The target, an AMIN-like domain-containing protein from the Terrabacteria group: MANVTAVRVSEPVGFDRFVLQFDGPVPKYTVKRQDKPTFPMGASGQTITLSGTAGALVTVHSATESNTYTGSTDMSHTEFLVIKEARLTQDFEGSVSWALGLDHAACMRTFTLTGPSRLIVDFTTATG

The starting design, a 64-residue minibinder: NISFNYSEAEAKSIVEQILKKHGIKGVDVSKLSLEALRKFIDIYIQYYEEENLKEKLEEFLKKQ

Predicted complex (target, then binder):
Amino acid sequence: MANVTAVRVSEPVGFDRFVLQFDGPVPKYTVKRQDKPTFPMGASGQTITLSGTAGALVTVHSATESNTYTGSTDMSHTEFLVIKEARLTQDFEGSVSWALGLDHAACMRTFTLTGPSRLIVDFTTATG
Amino acid sequence: NISFNYSEAEAKSIVEQILKKHGIKGVDVSKLSLEALRKFIDIYIQYYEEENLKEKLEEFLKKQ
């Protein structure tokens, strides 16, 4: 079983980073890019538009019905080069989604780490 | 793709900033090939979250 225990956005040198940290092995996940920063909010067909001109939706299929993360669910970083906003858009029936508002369609890389378990989503700040 | 497609100028600037941030001295960035610059950045990206990041970067530089 794995719950989200921390969510972070940072700007290392050369890229912007989004992190989901878990209390167990990283569950099955998807990261879907999109041309607009407009995302479904919850299950009702409502939508939300984040800062930026493009987006990515990070979805994790947790084995549990709860999320132990109690921090901010809407992180605005308009000073960042790529990740302008990270927002929780779904936490329902073991599915957790975080939308990312992006300045532009930057090159993206996704991988996982252990000790603790983390899902990493990076966007280059390069212009090329 | 682990390696983002940085231009040579971008890669040099990024590597210089990383070296300064992590206190790695004695490196002439102008003598590093574009391949070496990109590989250095790949290591930084992969190991940024790890406690041994500086050691990994220094180990790579010794081979150059």
């Amino acid at each position: 079983m794995a719950n989200v225990t921390a969510v972070r956005v940072s700007e290392p040198v050369g890229f912007d980073r989004f992190v989901l940290q878990f209390d167990g092995p990283v569950p099955k996940y998807t990261v879907k890019r999109q041309d607009k920063p407009t995302f479904p909010m919850g299950a009702s067909g409502q939508t939300i538009t984040l800062s930026g001109t493009a987006g990515a939706l990070v979805t994790v299929h947790s084995a549990t019905e709860s999320n132990t993360y109690t921090g901010s669910t809407d992180m605005s970083h308009t000073e960042f080069l790529v990740i302008k906003e990270a927002r929780l858009t779904q936490d329902f029936e073991g599915s957790v989604s975080w939308a990312l508002g992006l300045d532009h369609a930057a090159c993206m890389r996704t991988f996982t780490l252990t000790g603790p378990s983390r899902l990493i989503v990076d966007f280059t700040t390069a212009t090329g | 793709n682990i390696s983002f497609n940085y231009s040579e100028a971008e890669a040099k600037s990024i590597v210089e900033q990383i070296l300064k941030k992590h206190g790695i001295k004695g490196v002439d960035v102008s003598k590093l090939s574009l391949e070496a610059l990109r590989k250095f950045i790949d290591i930084y990206i992969q190991y940024y979250e790890e406690e041994n990041l500086k050691e990994k970067l220094e180990e790579f530089l010794k081979k150059q």

The site combines a largely nonpolar stretch of the target, Pro12 to Phe15, with strands bearing positively charged Arg8, Arg17, Arg109 and Arg118, and a tail around Ala126. Every complex here is a computed model, and every outcome is a prediction rather than a measurement. Each trial mutates the best binder so far, called the incumbent, and is compared with it.

## Trial 1

Binder Ile2 makes a backbone hydrogen bond to target Arg109, Phe4 nestles between target Phe15 and Cys107, and Tyr44 covers target Pro12 and Val13. Is binding better or worse with Ile2Ser, Phe4Tyr and Tyr44Lys?

Prediction: Far worse. No reliable pose emerges, but the added polarity may suit these nonpolar contacts poorly.

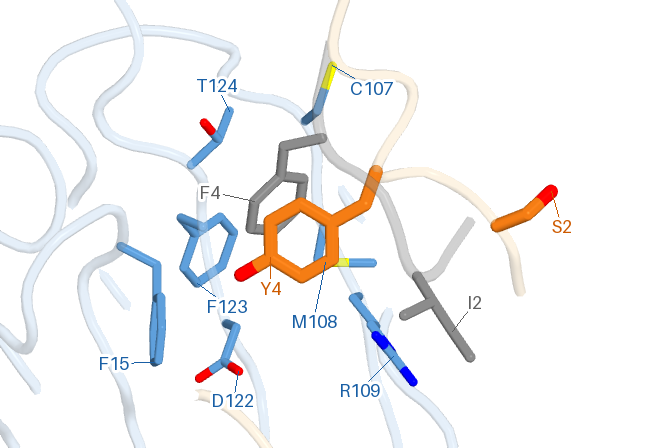
Phe4Tyr and Ile2Ser near target Phe15, Cys107 and Arg109, with old side chains gray, new ones orange and target residues blue. The close-ups each come from a single predicted structure, whose polar contacts are dashed; only those that persist from model to model count as bonds in the text.

## Trial 2

Binder Asn1 grazes target Arg109, Tyr6 hydrogen-bonds to target Gly14 and Thr124, and Glu49 forms salt bridges with target Arg8, Arg17 and Arg118. Should Asn1His, Tyr6Val and Glu49Leu together be avoided?

Prediction: Yes, binding drops sharply. The binder's placement is uncertain; removing a negative charge among arginines is one plausible cause.

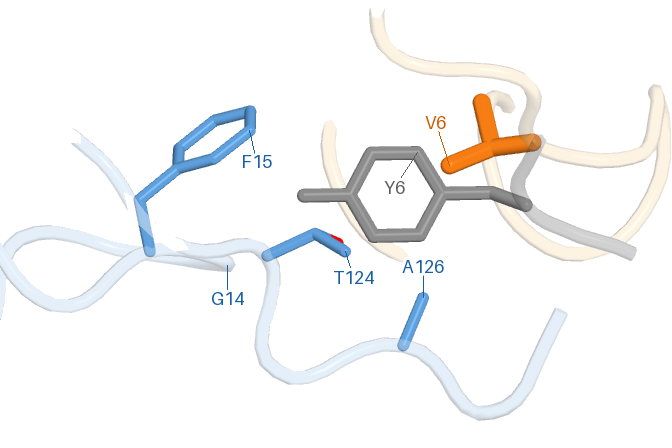
Tyr6Val beside target Gly14, Thr124 and Ala126.

## Trial 3

Binder Ser3 brushes target Arg109, while Tyr44 lies against target Pro12, Val13 and Phe15 and hydrogen-bonds to the Val13 backbone. Which way do Ser3Asp and Tyr44Ile move binding?

Prediction: Steeply downward. Ile44 keeps only target Phe15, Asp3 finds no steady partner, and Ile2 loses its bond to target Arg109. Isoleucine probably lacks the reach and polar group this spot needs.

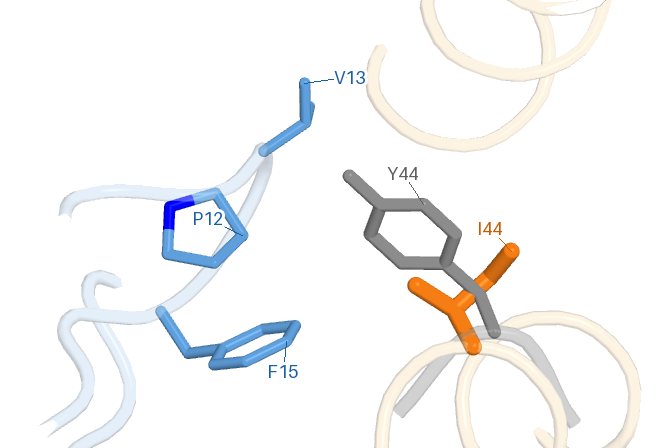
Tyr44Ile beside target Pro12, Val13 and Phe15.

## Trial 4

Binder Tyr44 covers target Pro12 and Val13, Ile45 meets target Phe15 and Arg109, and Glu49 pairs with the target's arginines. Would a Tyr44Leu, Ile45Met and Glu49Phe variant bind better or worse?

Prediction: Much worse. Met45 rests against target Phe15 and Asp122, but Leu44 and Phe49 only skim the surface. Losing the tyrosine's hold and the salt bridges together is the likely cost.

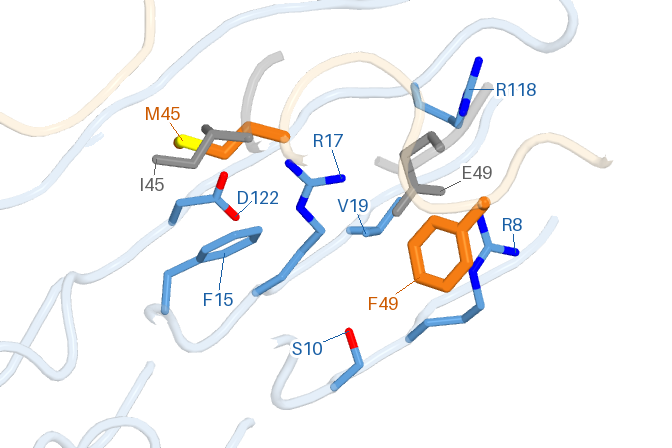
Ile45Met and Glu49Phe near target Phe15, Arg17 and Asp122.

## Trial 5

Binder Ser3 lightly touches target Arg109, and Ile18 leans on target Val13. Is Ser3Asn with Ile18Leu a pair to avoid?

Prediction: Yes, binding drops. Both replacements keep those contacts, but Ile14 leaves target Val13 and Ile2 loses its backbone bond, while Tyr48 gains target Phe15. Leucine's different branching may unsettle the neighboring packing.

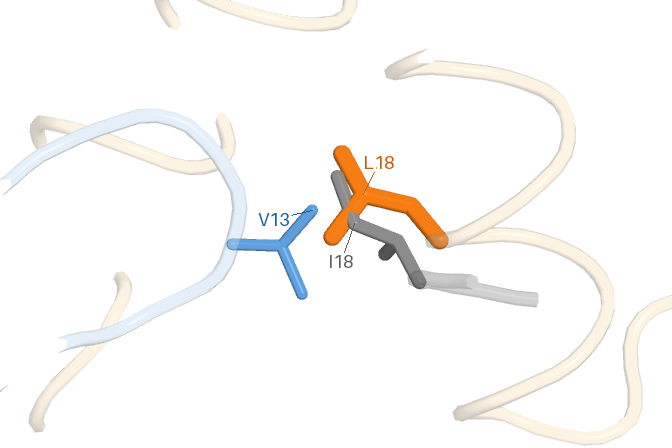
Ile18Leu beside target Val13.

## Trial 6

Binder Tyr6 hydrogen-bonds to target Gly14 and Thr124, and Glu10 to target Thr127; both touch target Ala126. In which direction, if any, do Tyr6Gly and Glu10Phe shift binding?

Prediction: No clear change, so the incumbent stays. Gly6 makes no lasting contact, Phe10 lies on target Ala126, and Phe4 loses some packing. The lost hydrogen bonds may be dispensable, or the new ring may compensate.

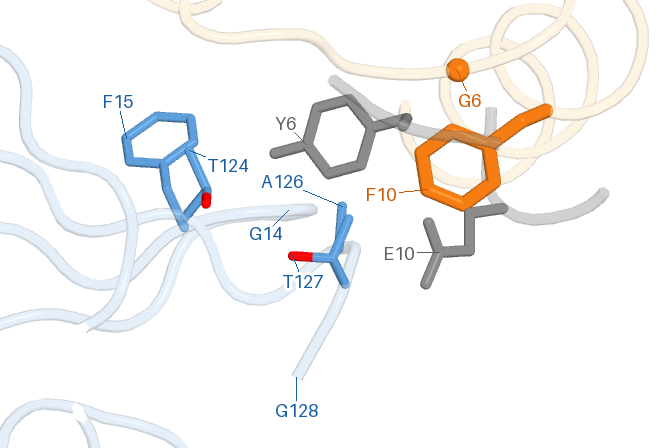
Glu10Phe and Tyr6Gly near target Gly14, Ala126 and Thr127.

## Trial 7

Binder Glu10 bonds to target Thr127, Gln17 touches target Val13, and Glu49 sits among the target's arginines. If I order Glu10Met, Gln17Val and Glu49Tyr, should I expect better or worse binding?

Prediction: Far worse, with no trustworthy pose. Since Glu10 is replaced without penalty in trial 6, suspicion falls more on the other mutations, especially the charge lost at 49.

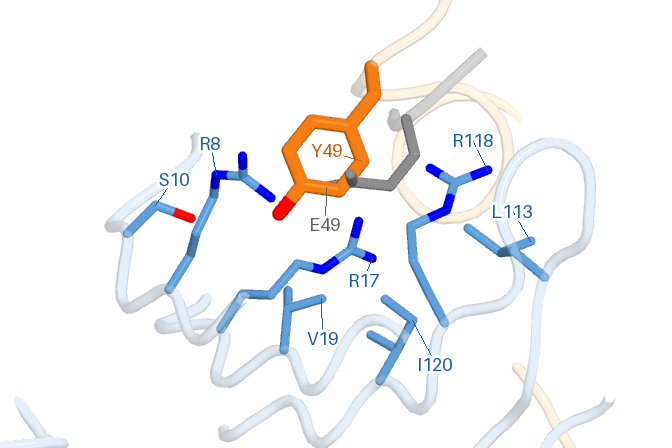
Glu49Tyr near target Arg8, Arg17 and Arg118.

## Trial 8

Binder Ile45 contacts target Phe15 and Arg109, Gln46 grazes target Phe111 and Leu113, and Glu49 bridges to target Arg8, Arg17 and Arg118. Should I avoid combining Ile45Leu, Gln46Glu and Glu49Asp?

Prediction: No, binding improves, and this becomes the incumbent. Leu45 fits against target Pro12 and Phe15, keeping a backbone bond to target Arg17, and Ile41 also reaches Phe15. Asp49 pairs only with Arg17, and Glu46 brushes target Leu113. Better nonpolar fit and extra negative charge may both help, though no mutation is tested alone.

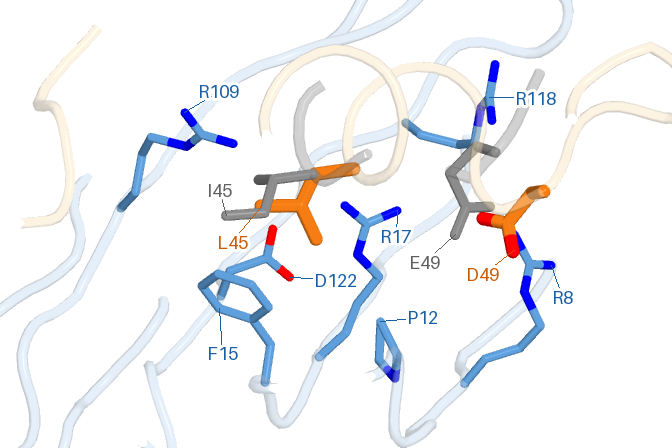
Ile45Leu and Glu49Asp near target Pro12, Phe15 and Arg17.

## Trial 9

Binder Ile41 now touches target Phe15, Glu46 skims target Leu113, and Glu50 pairs with target Arg118. Where do Ile41Leu, Glu46Ala and Glu50Ala take binding?

Prediction: Sharply downward. Leu41 and Ala50 disengage, and binder Asp42 loses a salt bridge to target Arg109. Weaker charge pairing and lost packing probably outweigh the hydrogen bonds Tyr6 regains.

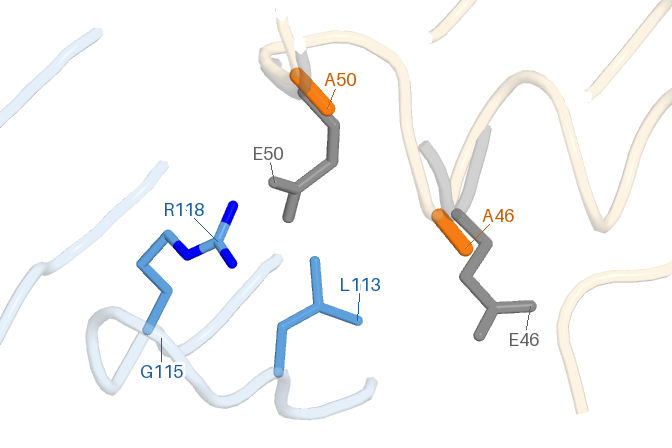
Glu50Ala and Glu46Ala near target Leu113 and Arg118.

## Trial 10

Binder Phe4 sits among target Phe15, Cys107 and Met108, Lys21 grazes target Val13, and Tyr48 rests on target Pro12. How does a variant carrying Phe4Tyr, Lys21Phe and Tyr48Lys bind compared with the incumbent?

Prediction: Much worse, and the complex is too uncertain to read. An added hydroxyl may fit poorly at position 4, but, as in trial 1, other mutations come with it.

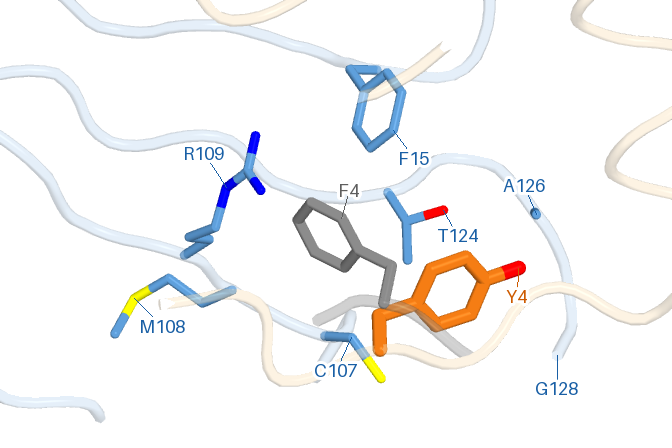
Phe4Tyr, laid onto the earlier design's pose, near target Phe15, Cys107 and Met108.

## Trial 11

Binder Ile14, Ile18 and Ile41 contact target Gly14, Val13 and Phe15, respectively. Should the set Ile14Thr, Ile18Leu and Ile41Met be avoided?

Prediction: Yes, binding falls steeply, leaving no dependable pose. These isoleucines may shape the helical face that receives the target's nonpolar stretch.

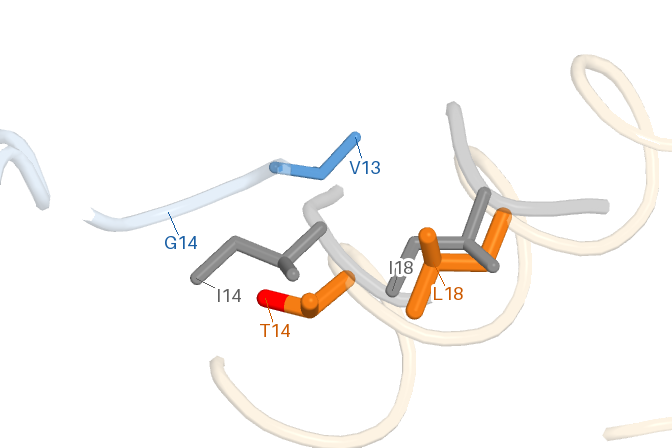
Ile14Thr and Ile18Leu beside target Val13 and Gly14.

## Trial 12

Binder Glu10 hydrogen-bonds to target Thr127 and Gly128, and Ile14 lies over target Gly14. Which way does binding go with Glu10Lys and Ile14His?

Prediction: Far downward. Lys10 still bonds to the target's tail and His14 still meets target Gly14, while Phe4 loses target Asp122. These modest contact changes do not explain so large a drop.

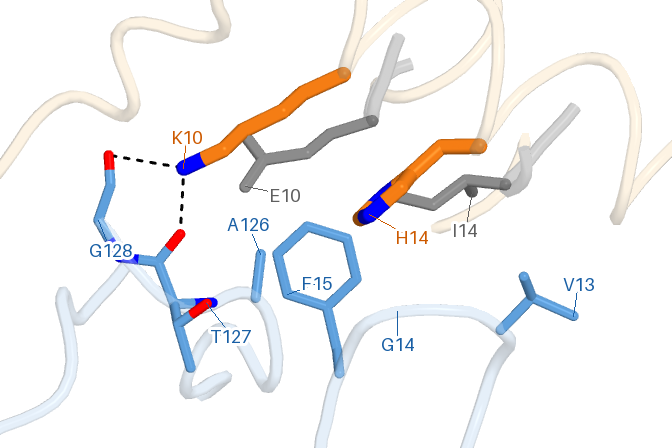
Glu10Lys and Ile14His near target Gly14, Thr127 and Gly128.

## Trial 13

Binder Glu10 holds the target's tail, Ile18 touches target Val13, and Leu45 fits against target Pro12 and Phe15. Does a Glu10Leu, Ile18Phe and Leu45Tyr variant bind better or worse?

Prediction: Far worse. The binder cannot be placed with confidence; the rings may be too bulky for spaces that branched side chains fill.

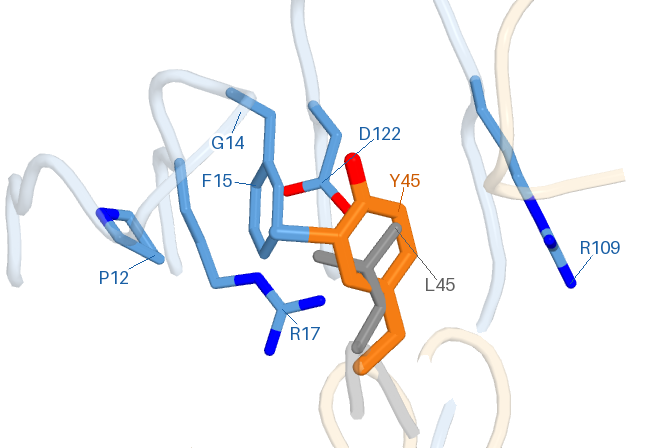
Leu45Tyr near target Pro12, Phe15 and Arg17.

## Trial 14

Binder Tyr6 touches target Phe15, Glu10 bonds to target Thr127, and Tyr44 grips target Pro12 and Val13. Are Tyr6Val, Glu10Ser and Tyr44Ile a combination to avoid?

Prediction: Yes, binding drops greatly, and the pose is unresolved. Positions 6 and 10 tolerate change in trial 6, making Tyr44Ile the likeliest cause.

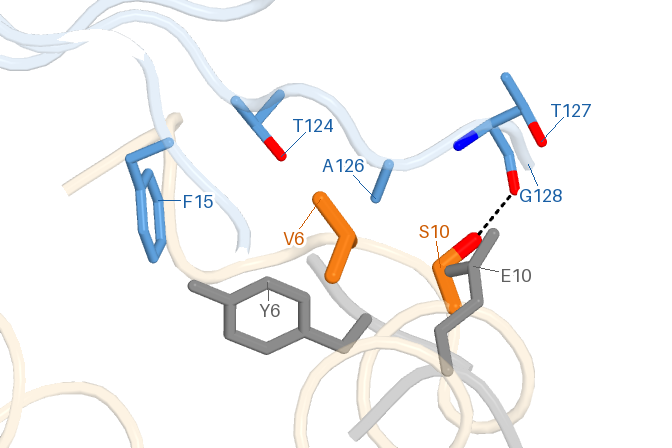
Glu10Ser and Tyr6Val near target Phe15 and Thr127.

## Trial 15

Binder Phe4 and Leu45 both touch target Phe15, with Phe4 also reaching target Cys107 and Leu45 target Pro12. In which direction do Phe4Leu and Leu45Ser move binding?

Prediction: Downward. Leu4 has no stable contact, and Ser45 loses Pro12 while keeping Phe15 and its backbone bond to target Arg17. Binder Ile41 and Asp42 also lose their partners. The smaller side chains probably underfill the interface.

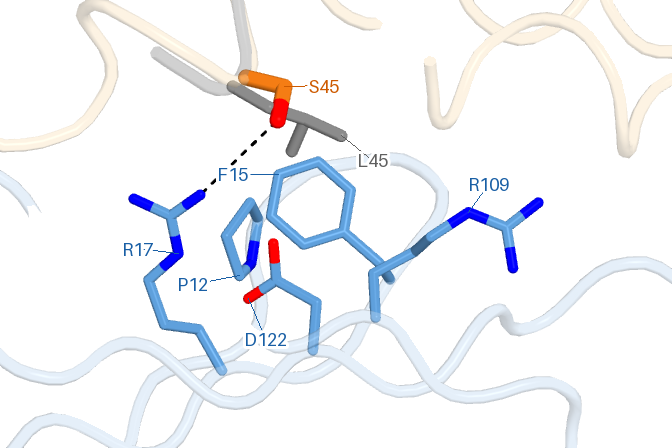
Leu45Ser near target Pro12, Phe15 and Arg17.

## Trial 16

Binder Ile2 brushes target Arg109, Lys21 skims target Val13, and Glu50 pairs with target Arg118. Is binding stronger or weaker with Ile2Leu, Lys21His and Glu50Trp?

Prediction: Much weaker. Leu2 engages target Arg109 and Phe111, and His21 settles on target Val13, but Trp50 finds no partner, and Phe4 and Leu45 shed some contacts. The gains apparently cannot repay the lost salt bridge and packing.

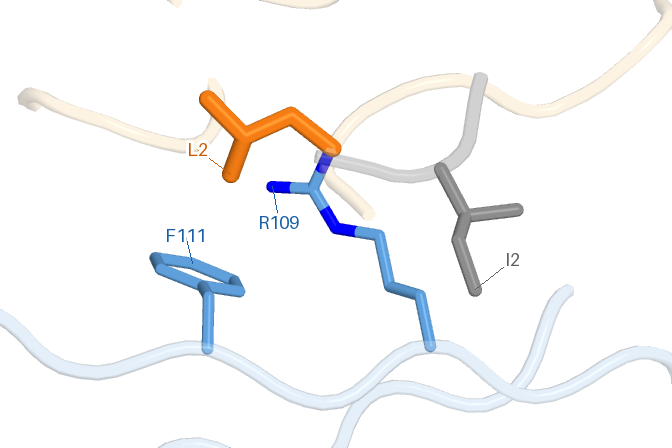
Ile2Leu near target Arg109 and Phe111, with the old binder laid onto the new pose.

## Trial 17

Binder Glu8 and Ser13, in the first helix, have no lasting contact with the target. Should Glu8Asp with Ser13Thr be avoided?

Prediction: No, the pair boosts binding and joins the incumbent. Neither new residue engages the target, although Glu10 gains contact with target Ala126. The contacts leave the improvement largely unexplained.

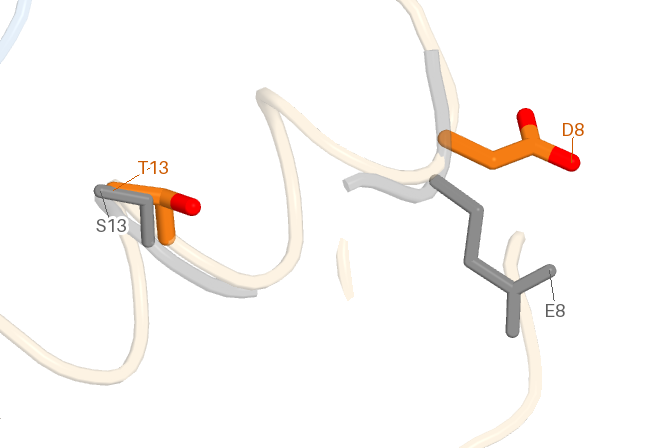
Glu8Asp and Ser13Thr, with no target residue close enough to draw.

## Trial 18

Binder Asp42 pairs with target Arg109, Tyr44 holds target Pro12 and Val13, and Glu46 grazes target Leu113. Which way do Asp42Ser, Tyr44His and Glu46Tyr send binding?

Prediction: Steeply downward. His44 keeps the tyrosine's contacts and Tyr46 rests on Leu113, but Ser42 disengages and Phe4 loses some packing. Removing acidic groups beside this positive surface may be the main cost.

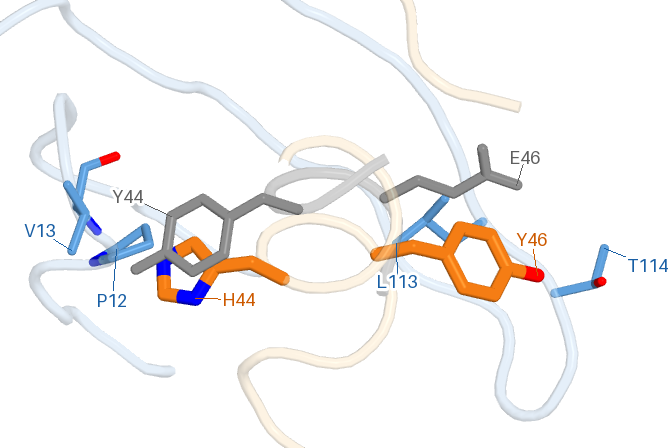
Tyr44His and Glu46Tyr near target Pro12, Val13 and Leu113.

## Trial 19

Binder Ile2 brushes target Arg109, Gln17 leans on target Val13, and Leu34, in the second helix, makes no steady target contact. If I order Ile2Pro, Gln17Met and Leu34Ile, is binding better or worse?

Prediction: Better, giving a new incumbent. The replacements keep the same contact pattern, while Asn1 now lies against target Arg109 and hydrogen-bonds to the backbone of target Thr110. Proline may steady the binder's opening loop, and methionine may suit nonpolar Val13, but their effects cannot be separated.

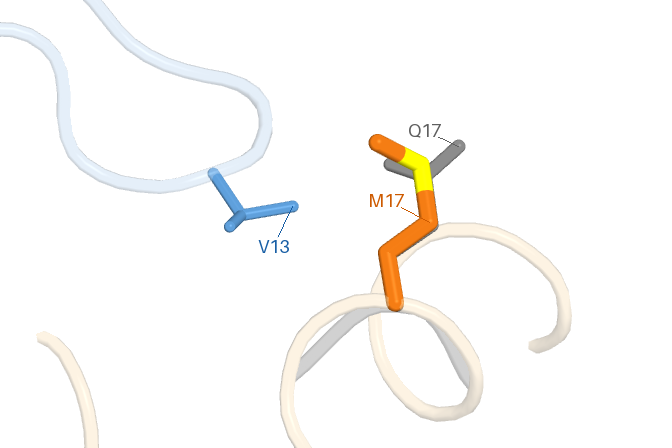
Gln17Met beside target Val13.

## What does this target want from a binder?

The best design comes from trial 19 and is predicted to bind far better than the start. It carries Ile2Pro, Glu8Asp, Ser13Thr, Gln17Met, Leu34Ile, Ile45Leu, Gln46Glu and Glu49Asp.

Its sequence: NPSFNYSDAEAKTIVEMILKKHGIKGVDVSKLSIEALRKFIDIYLEYYDEENLKEKLEEFLKKQ

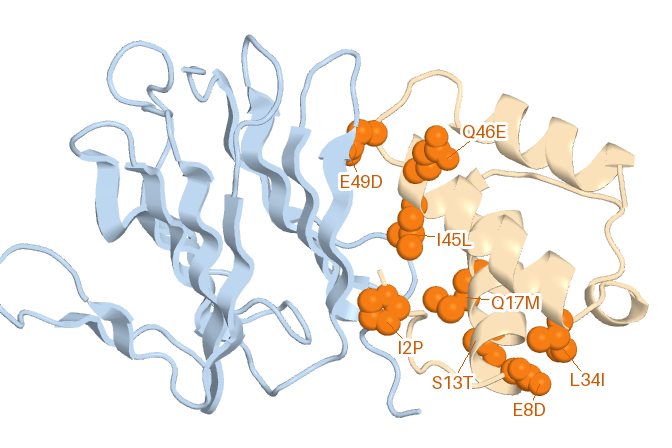
The final complex, with the target pale blue, the binder pale orange and side chains that differ from the start as orange spheres.

The predictions favor a closely fitted, mostly nonpolar surface around target Pro12 to Phe15. On the binder, that means phenylalanine at 4, tyrosine at 44 to combine packing with a hydrogen bond to the target backbone, and leucine at 45, supported by Ile14, Met17, Ile18, Ile41 and Tyr48. They also favor acidic side chains facing the arginines: binder Asp42, Asp49 and Glu50 pair with target Arg109, Arg17 and Arg118, respectively. Binder positions 6 and 10 appear more forgiving.

The predictions disfavor removing those acids, replacing Phe4 or Tyr44, swapping out the isoleucines at 14, 18 and 41, or putting serine or tyrosine at 45. Because every trial combines mutations, each of these single-position preferences remains an inference.